Designing a nanobody against a cyanobacterial Activator of Hsp90 ATPase 1 family protein

How does a binder recognize a surface made mostly of greasy side chains? Burying them away from water is favorable, but they offer few directional interactions, and nearby backbone groups and charges still need partners. A site on this Activator of Hsp90 ATPase 1 family protein from Cyanobacteriota poses that problem.

The target sequence, possibly a single domain: MWGKFQQSELRIEVSADEKKLKDSLLNIEQLEKWFFPLKFQDKRPNQLESGDKFIIKLGLVEVRNEVEIINSNCIRFLLSGGIDGYQEWCWGDEWIQSRLEGVSILPLNFAQTMNLLRLRTFVGAEIGERK

The starting nanobody: EVQLVESGGGLVQAGGSLRLSCVASGITIEDDFLAWYRQPPGNERDWVATIYEDFTEYADSVKGRFTVSRDNAKNTLYLQMNSLEPEDTATYYCWDIFHFIWGQGTLVTVSS

Predicted starting complex, target first:
């Protein structure tokens, strides 16, 4: 209940095509490489599907995620616990956008910005290995 | 046993500078998710700045004027506040997000 409503929407250019961005957002093994502080333990790599639930832990703070919608170019997570709201990612060739809205005491703008930059670095680092 | 203690607050004229310190004991702040918040008189706590690893970010109202940093050897989080404005008057709190521990706060008053 503590915290204020926050909203943050950021779109950035990235050196990756639509397929690479989709894989980076839906493939659990790839998510763990860039998405702070997501960590899936003891799981075989698989893709996210609508209805999937998982928990992001920030030490003692937990943010529960449920995948609400996956379509060809967007994914939306419903958030509860440490954040009460949603996060939506949308992508296309050489761009990605994230919208994060909710009530939280956590600094949502910081988390969103950091993760977009981490994604940009992750997909950009693989440019020379695109095959 | 485990605590964060802020210091460095006080009365300053507009345009002045202050450096706040937040000393941790009972825990190590290295690699922690750390933040400064402030509570203006009669208002709720507002986010000011965050540091995690080498990433920092600031509220729009303080960008370019405030700098967050830490010294792991001294187990201390800092907030350098420059070009202070009366609107910066508040009690400033440090927060260790991973351990969910708040400091007691230090009062900053900026006079016109």
């Amino acid at each position: 209940m503590w915290g204020k409503f926050q909203q943050s929407e950021l779109r950035i250019e990235v050196s990756a095509d639509e397929k690479k961005l989709k894989d980076s957002l839906l493939n659990i093994e790839q998510l763990e490489k860039w998405f702070f502080p997501l960590k899936f333990q003891d799981k075989r790599p698989n893709q996210l599907e609508s209805g999937d639930k998982f928990i992001i832990k920030l030490g003692l703070v937990e943010v529960r995620n449920e995948v609400e919608i996956i379509n060809s170019n967007c994914i939306r997570f419903l958030l509860s616990g440490g954040i009460d709201g949603y996060q939506e990612w949308c992508w296309g060739d050489e761009w990605i956008q994230s919208r994060l809205e909710g009530v939280s005491i956590l600094p949502l703008n910081f988390a969103q910005t950091m993760n977009l930059l981490r994604l940009r670095t992750f997909v950009g680092a693989e440019i020379g290995e695109r095959k | 046993e485990v605590q964060l203690v802020e210091s460095g607050g006080g009365l300053v004229q507009a345009g002045g500078s202050l450096r706040l310190s937040c000393v941790a004991s009972g825990i190590t702040i290295e690699d922690d998710f750390l933040a400064w918040y402030r509570q203006p008189p009669g208002n709720e706590r507002d986010w000011v700045a965050t540091i995690y690893e080498d990433f920092t970010e600031y509220a729009d109202s303080v960008k370019g004027r405030f700098t967050v940093s830490r010294d792991n050897a001294k187990n201390t989080l800092y907030l350098q506040m420059n070009s202070l404005e009366p609107e910066d008057t508040a009690t400033y709190y440090c927060w260790d997000i991973f351990h969910f521990i708040w400091g007691q706060g230090t009062l900053v008053t900026v006079s016109s």

Numbering is sequential along each chain and follows no antibody scheme. All structures and effects on binding here are a model's predictions, plausible but unmeasured. Each variant edits the best nanobody so far, called the reference.

The first variant combines Phe55Met in the binding loop CDR2 with Phe100Trp in CDR3. Phe55 rests against target Phe110 and Met114, and Phe100 against target Val61. The pair is predicted to strengthen binding and is kept. Met55 adds target Thr113 and Leu117, while Trp100 adds target Leu58, Leu60, Ile105 and Leu106. A flexible chain may follow the target helix better, and the larger ring probably buries more surface.

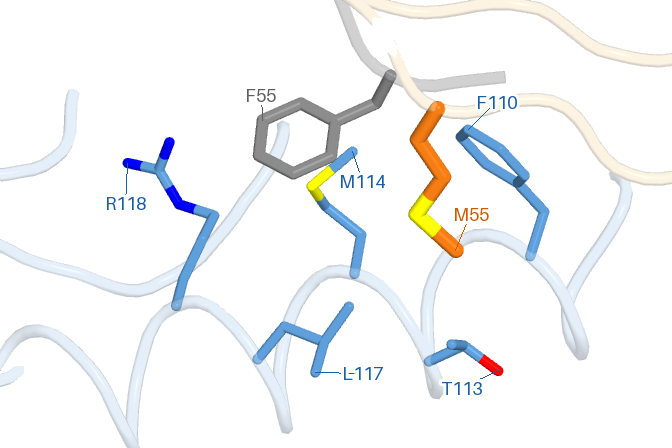
Phe55Met, with the old side chain gray, the new one orange, and target Phe110, Thr113, Met114, Leu117 and Arg118 blue. In every panel, a dashed line is a polar contact in that particular model; the description keeps to bonds found in a majority of the models.

Next come Phe98Leu and His99Arg in CDR3. Phe98 now lies against target Phe36, and His99 has no consistent partner. Predicted affinity rises sharply, and this becomes the reference. Leu98 meets target Phe36 and Pro37 and forms a backbone hydrogen bond with target Gly59, while Arg99 only grazes the surface. Leucine may let the loop settle into that bond, though either edit could contribute.

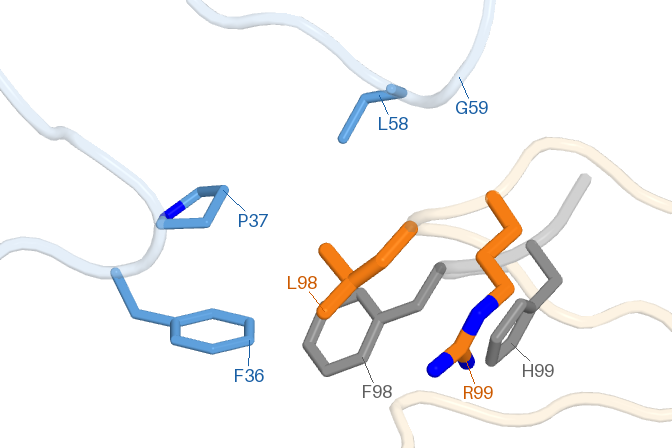
Phe98Leu and His99Arg beside target Phe36, Pro37, Leu58 and Gly59.

Met55His and Glu57Leu alter CDR2, where both old residues touch target Phe110 and Met55 also reaches Thr113 and Met114. The predicted loss is large, so the reference stands. His55 keeps only Phe110, Leu57 adds target Asn109, and binder Leu98 loses its backbone bond. Polar histidine probably covers the helix less well.

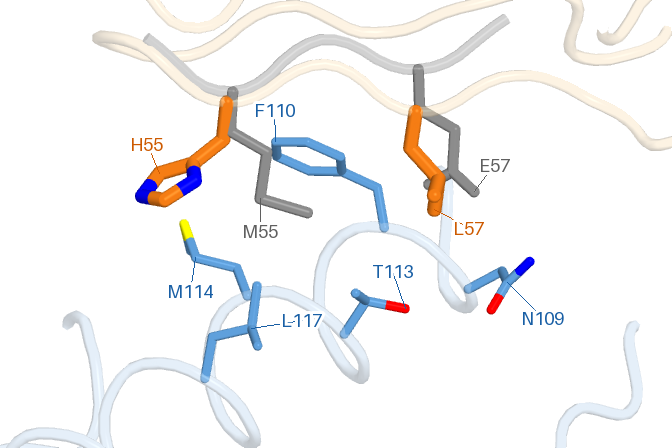
Met55His and Glu57Leu near target Asn109, Phe110, Thr113 and Met114.

Leu98Val and Arg99Leu replace the leucine on target Phe36 and Pro37 and its loosely engaged neighbor. Predicted affinity falls steeply. Val98 touches target Leu58 instead, without the backbone bond, and binder Trp100 loses target Leu58 and Leu106. Short, beta-branched valine may reposition the loop.

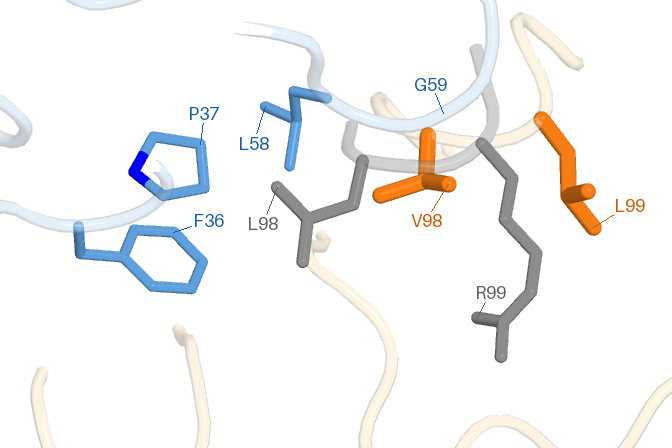
Leu98Val and Arg99Leu with target Phe36, Pro37, Leu58 and Gly59.

Thr50Tyr changes a CDR2 contact with target Phe110, and Trp95Phe a CDR3 contact with target Ile105 and Leu106. Together they are predicted to weaken binding greatly. Tyr50 adds target Pro107, but Phe95 finds no stable partner, and framework Tyr37 and Trp47 of the binder lose packing contacts. Added bulk at 50 may prop the surfaces apart while the smaller ring leaves a gap.

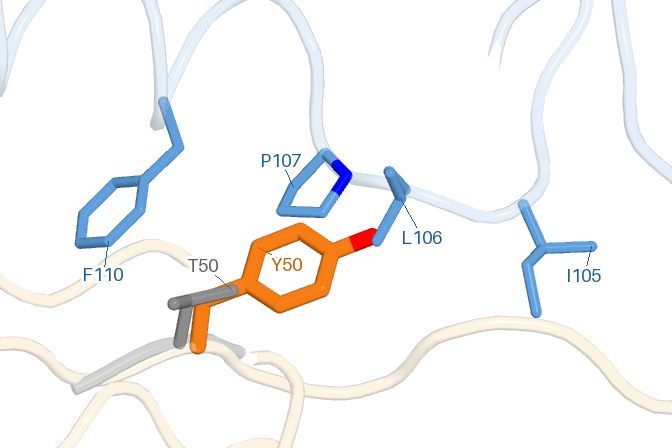
Thr50Tyr beside target Ile105, Leu106, Pro107 and Phe110.

Tyr52Val replaces a CDR2 ring touching target Phe36, Phe110 and Met114, while Met55Lys replaces the methionine along the helix. The result is a large predicted loss. The model cannot place this nanobody reliably, so there are no contacts to interpret. Putting a charge against nonpolar surface is one possible cost.

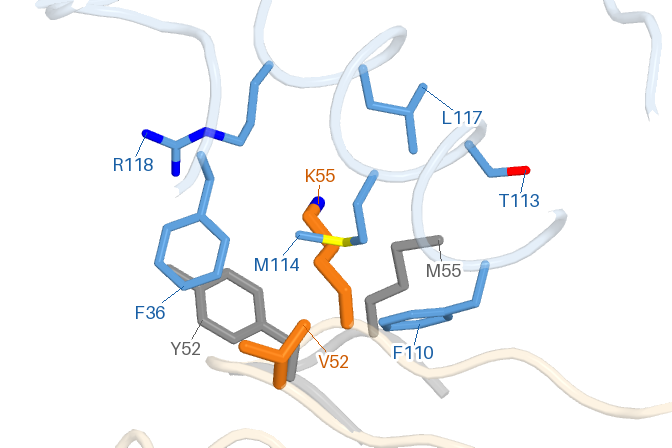
Tyr52Val and Met55Lys with target Phe36, Phe110, Met114 and Arg118.

Thr56Arg edits a CDR2 residue that brushes target Phe110, and Leu98Phe restores the starting residue beside target Phe36 and Pro37. Predicted affinity drops far below the reference. Arg56 stays peripheral, while Phe98 touches target Phe36 and Leu58 without the backbone bond. The ring may be too bulky for the loop position that leucine allows.

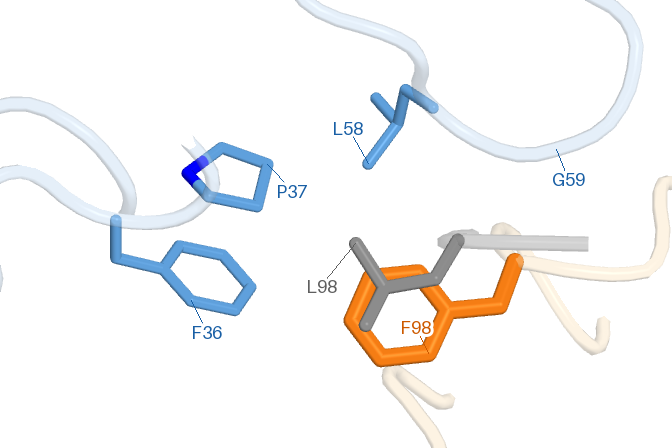
Leu98Phe near target Phe36, Pro37, Leu58 and Gly59.

Tyr52Asn and Trp100Phe shrink two aromatics, the first on target Phe36, Phe110 and Met114, the second across target Leu58, Val61, Ile105 and Leu106. Binding is predicted to weaken substantially. Asn52 retains only Phe110, and Phe100 only Val61. Lost nonpolar burial is a likely cause, though its cost cannot be divided between the edits.

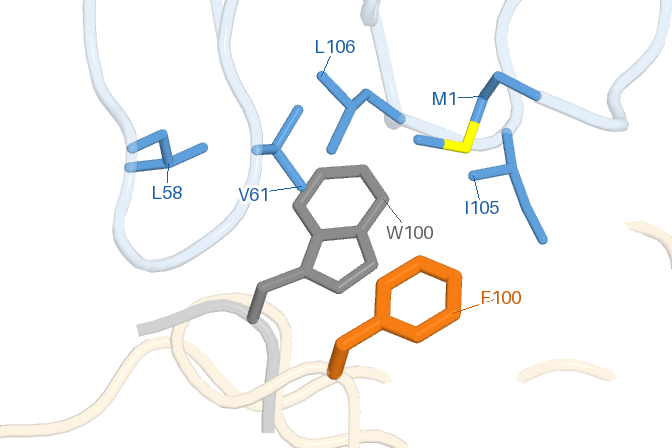
Trp100Phe among target Leu58, Val61, Ile105 and Leu106.

Met55Phe and Glu57His revisit the pair that shares target Phe110. A large predicted loss follows. Phe55 touches target Phe110, Met114 and Leu117, and His57 adds target Asn109, so local contacts explain little. Binder Leu98 loses target Pro37 and binder Trp100 loses target Leu58, suggesting a shifted fit.

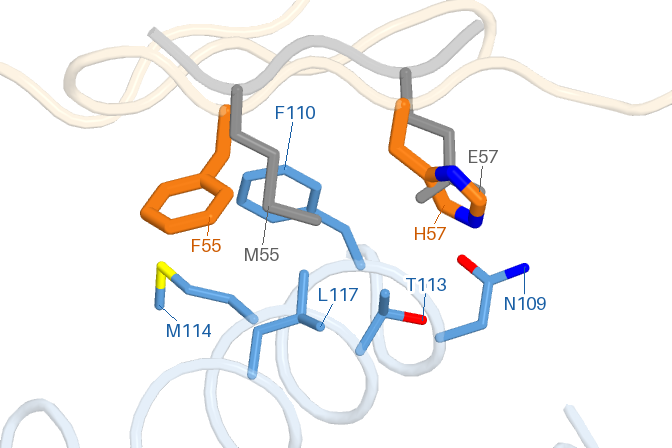
Met55Phe and Glu57His beside target Asn109, Phe110, Met114 and Leu117.

Leu98Gln and Trp100Phe change the residue bonded to target Gly59 and the ring spanning target Leu58, Val61, Ile105 and Leu106. Predicted affinity falls sharply. Gln98 lies against target Leu58 and its backbone bond moves to target Leu60, while Phe100 reaches only Leu60 and Val61. CDR3 appears to slip and cover less of the site.

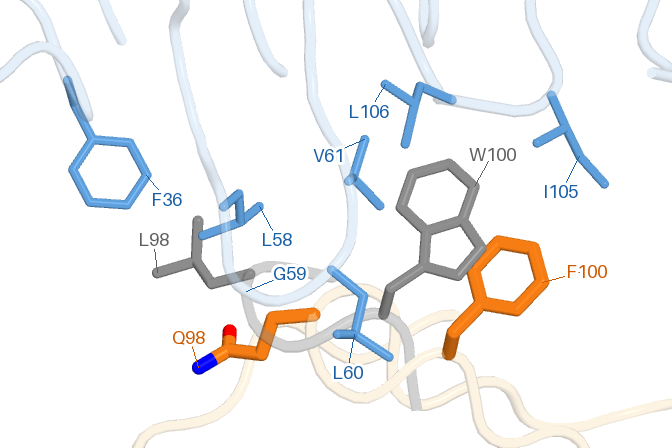
Leu98Gln and Trp100Phe with target Leu58, Gly59, Leu60 and Val61.

Tyr52Ser and Leu98Phe edit two neighbors of target Phe36. They are predicted to weaken binding greatly. Ser52 touches only target Phe110. Phe98 reaches target Phe36, Pro37, Leu58 and Met114, yet again lacks the backbone bond. Its wider reach apparently cannot repay what the pair gives up.

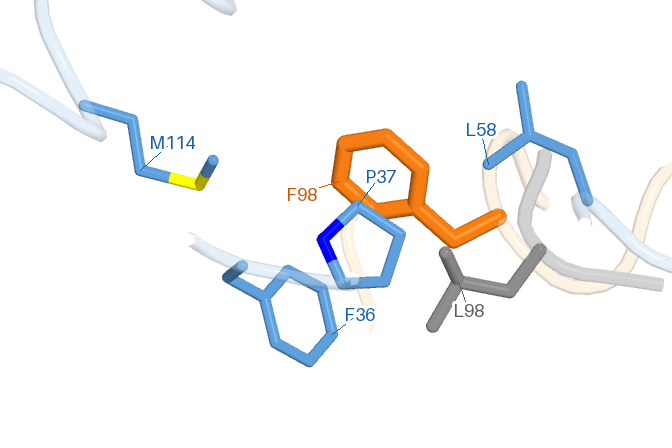
Leu98Phe among target Phe36, Pro37, Leu58 and Met114.

Trp95Tyr alters the contact with target Ile105 and Leu106, and Leu98Asp the one with target Phe36 and Pro37. The predicted loss is large, and no dependable bound arrangement emerges. Both edits put more polar groups at greasy positions, where shedding water would probably be costly.

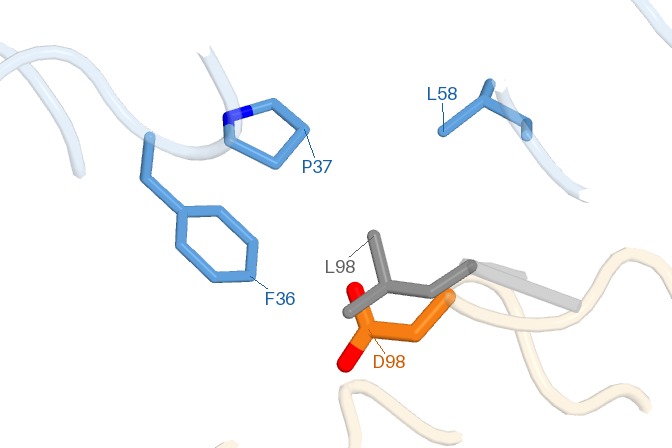
Leu98Asp, with the variant laid onto the reference's pose, near target Phe36, Pro37 and Leu58.

Met55His and Leu98Ala replace the side chains on the target helix and on target Phe36 and Pro37, respectively. Predicted affinity falls a long way. His55 again holds only target Phe110, and Ala98 moves to target Leu58, bonding to the backbone of Leu60. As with glutamine, the side chain seems to influence which backbone partner the loop finds.

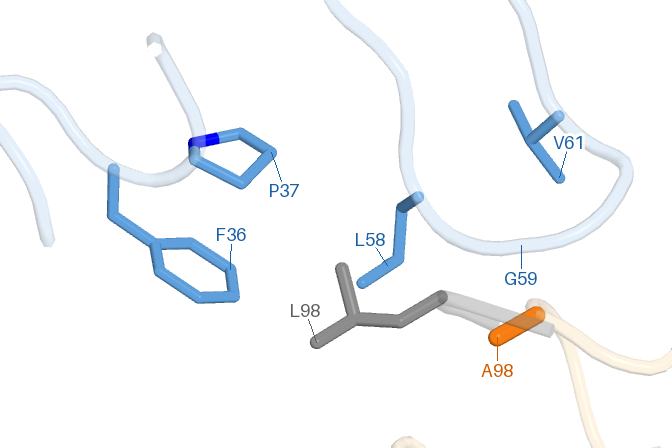
Leu98Ala beside target Phe36, Pro37, Leu58 and Gly59.

Tyr52Arg and Leu98Met again change two residues touching target Phe36. The variant brings a large predicted loss. Met98 preserves leucine's contacts, including the backbone bond, whereas Arg52 loses target Met114 and sits near target Arg118. Repulsion between the positive charges is a plausible cause, although methionine is not tested alone.

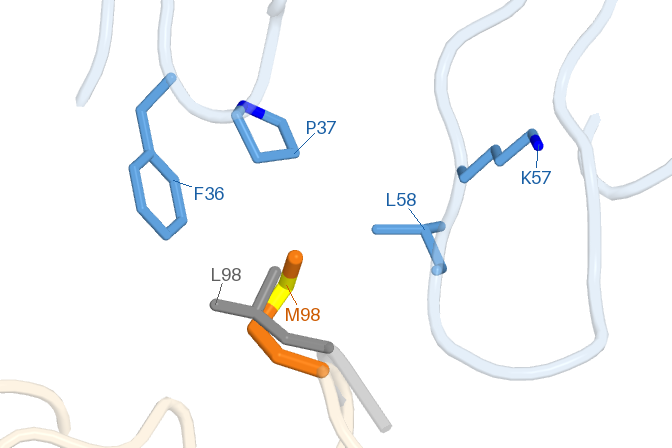
Leu98Met with target Phe36, Pro37, Lys57 and Leu58.

Phe33Met in CDR1 comes with Thr50Met. Both old residues touch target Phe110, and Phe33 also meets target Phe36. Binding is predicted to weaken markedly. Met33 trades Phe110 for target Leu58, Met50 adds target Pro107, and binder Leu98 leaves target Phe36 and Pro37. Losing the aromatic bridge, crowding position 50, or both may disturb the fit.

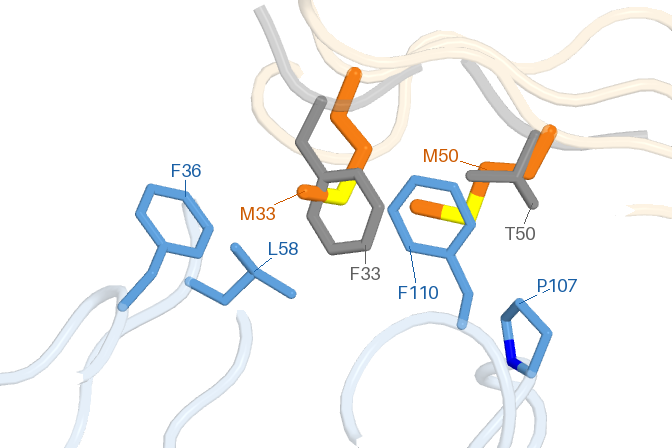
Phe33Met and Thr50Met near target Phe36, Leu58, Pro107 and Phe110.

Thr50Gly removes a side chain touching target Phe110, while Arg99Lys changes one that skims target Leu58 and Gly59. The result is a predicted gain, and both edits enter the reference. Neither new residue makes much contact, but binder Phe33 gains target Met114 and binder Tyr52 leaves Phe110. Extra room at 50 may let nearby rings settle, though the lysine could also matter.

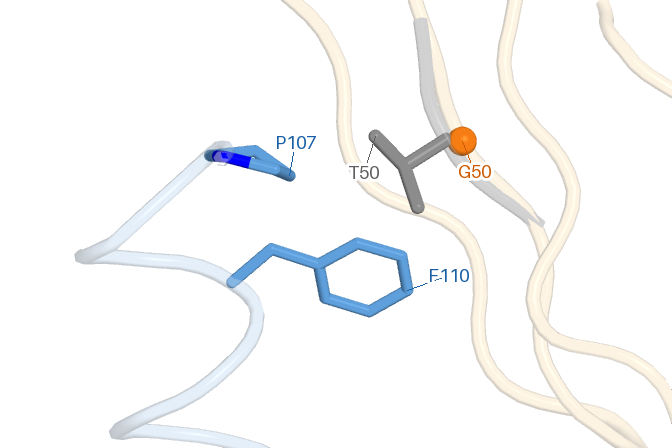
Thr50Gly beside target Pro107 and Phe110.

Tyr52Asp is paired with Glu57Gln. Tyr52 now touches target Phe36 and Met114 and hydrogen-bonds to target Arg118, while Glu57 lies against target Phe110. Predicted affinity is essentially unchanged, and the reference stays. Asp52 keeps only Met114, but Gln57 adds hydrogen bonds to target Asn109 and the Phe110 backbone. These bonds, or a negative charge in the vicinity of Arg118, may offset the lost ring.

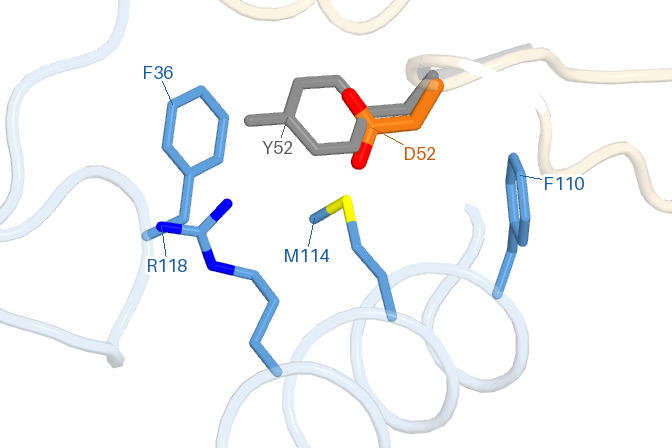
Tyr52Asp with target Phe36, Phe110, Met114 and Arg118.

The best design overall carries Thr50Gly, Phe55Met, Phe98Leu, His99Lys and Phe100Trp. It shows a large predicted gain over the start, with a confidently modelled interface.

Its sequence: EVQLVESGGGLVQAGGSLRLSCVASGITIEDDFLAWYRQPPGNERDWVAGIYEDMTEYADSVKGRFTVSRDNAKNTLYLQMNSLEPEDTATYYCWDILKWIWGQGTLVTVSS

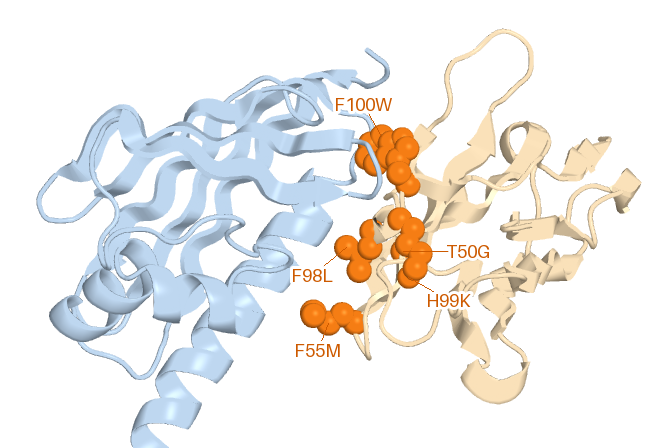
The final complex, with the target pale blue, the binder pale orange, and side chains that differ from the start as orange spheres.

The predictions favor a closely fitted hydrophobic face, although paired edits make each single-position preference an inference. In CDR3 they favor tryptophans at 95 and 100 over target Ile105 and Leu106, with Trp100 extending to target Leu58 and Val61. Leucine at 98 combines contact with target Phe36 and Pro37 with a backbone bond to target Gly59. Toward the helix, they favor binder Phe33 and Met55 against target Phe110 and Met114, with minimal bulk at 50.

The unedited framework contributes too: binder Tyr37 and Trp102 meet target Ile105, binder Trp47 covers target Pro107 and Phe110, and binder Asp46 forms a salt bridge with target Lys4. Binder position 99 is peripheral and accepts lysine or arginine. Tyrosine suits 52, but aspartate does about as well alongside Gln57.

The predictions argue against smaller rings at 95 and 100, bulk at 50, histidine or lysine at 55, short, polar or aromatic residues at 98, and positive charge near target Arg118.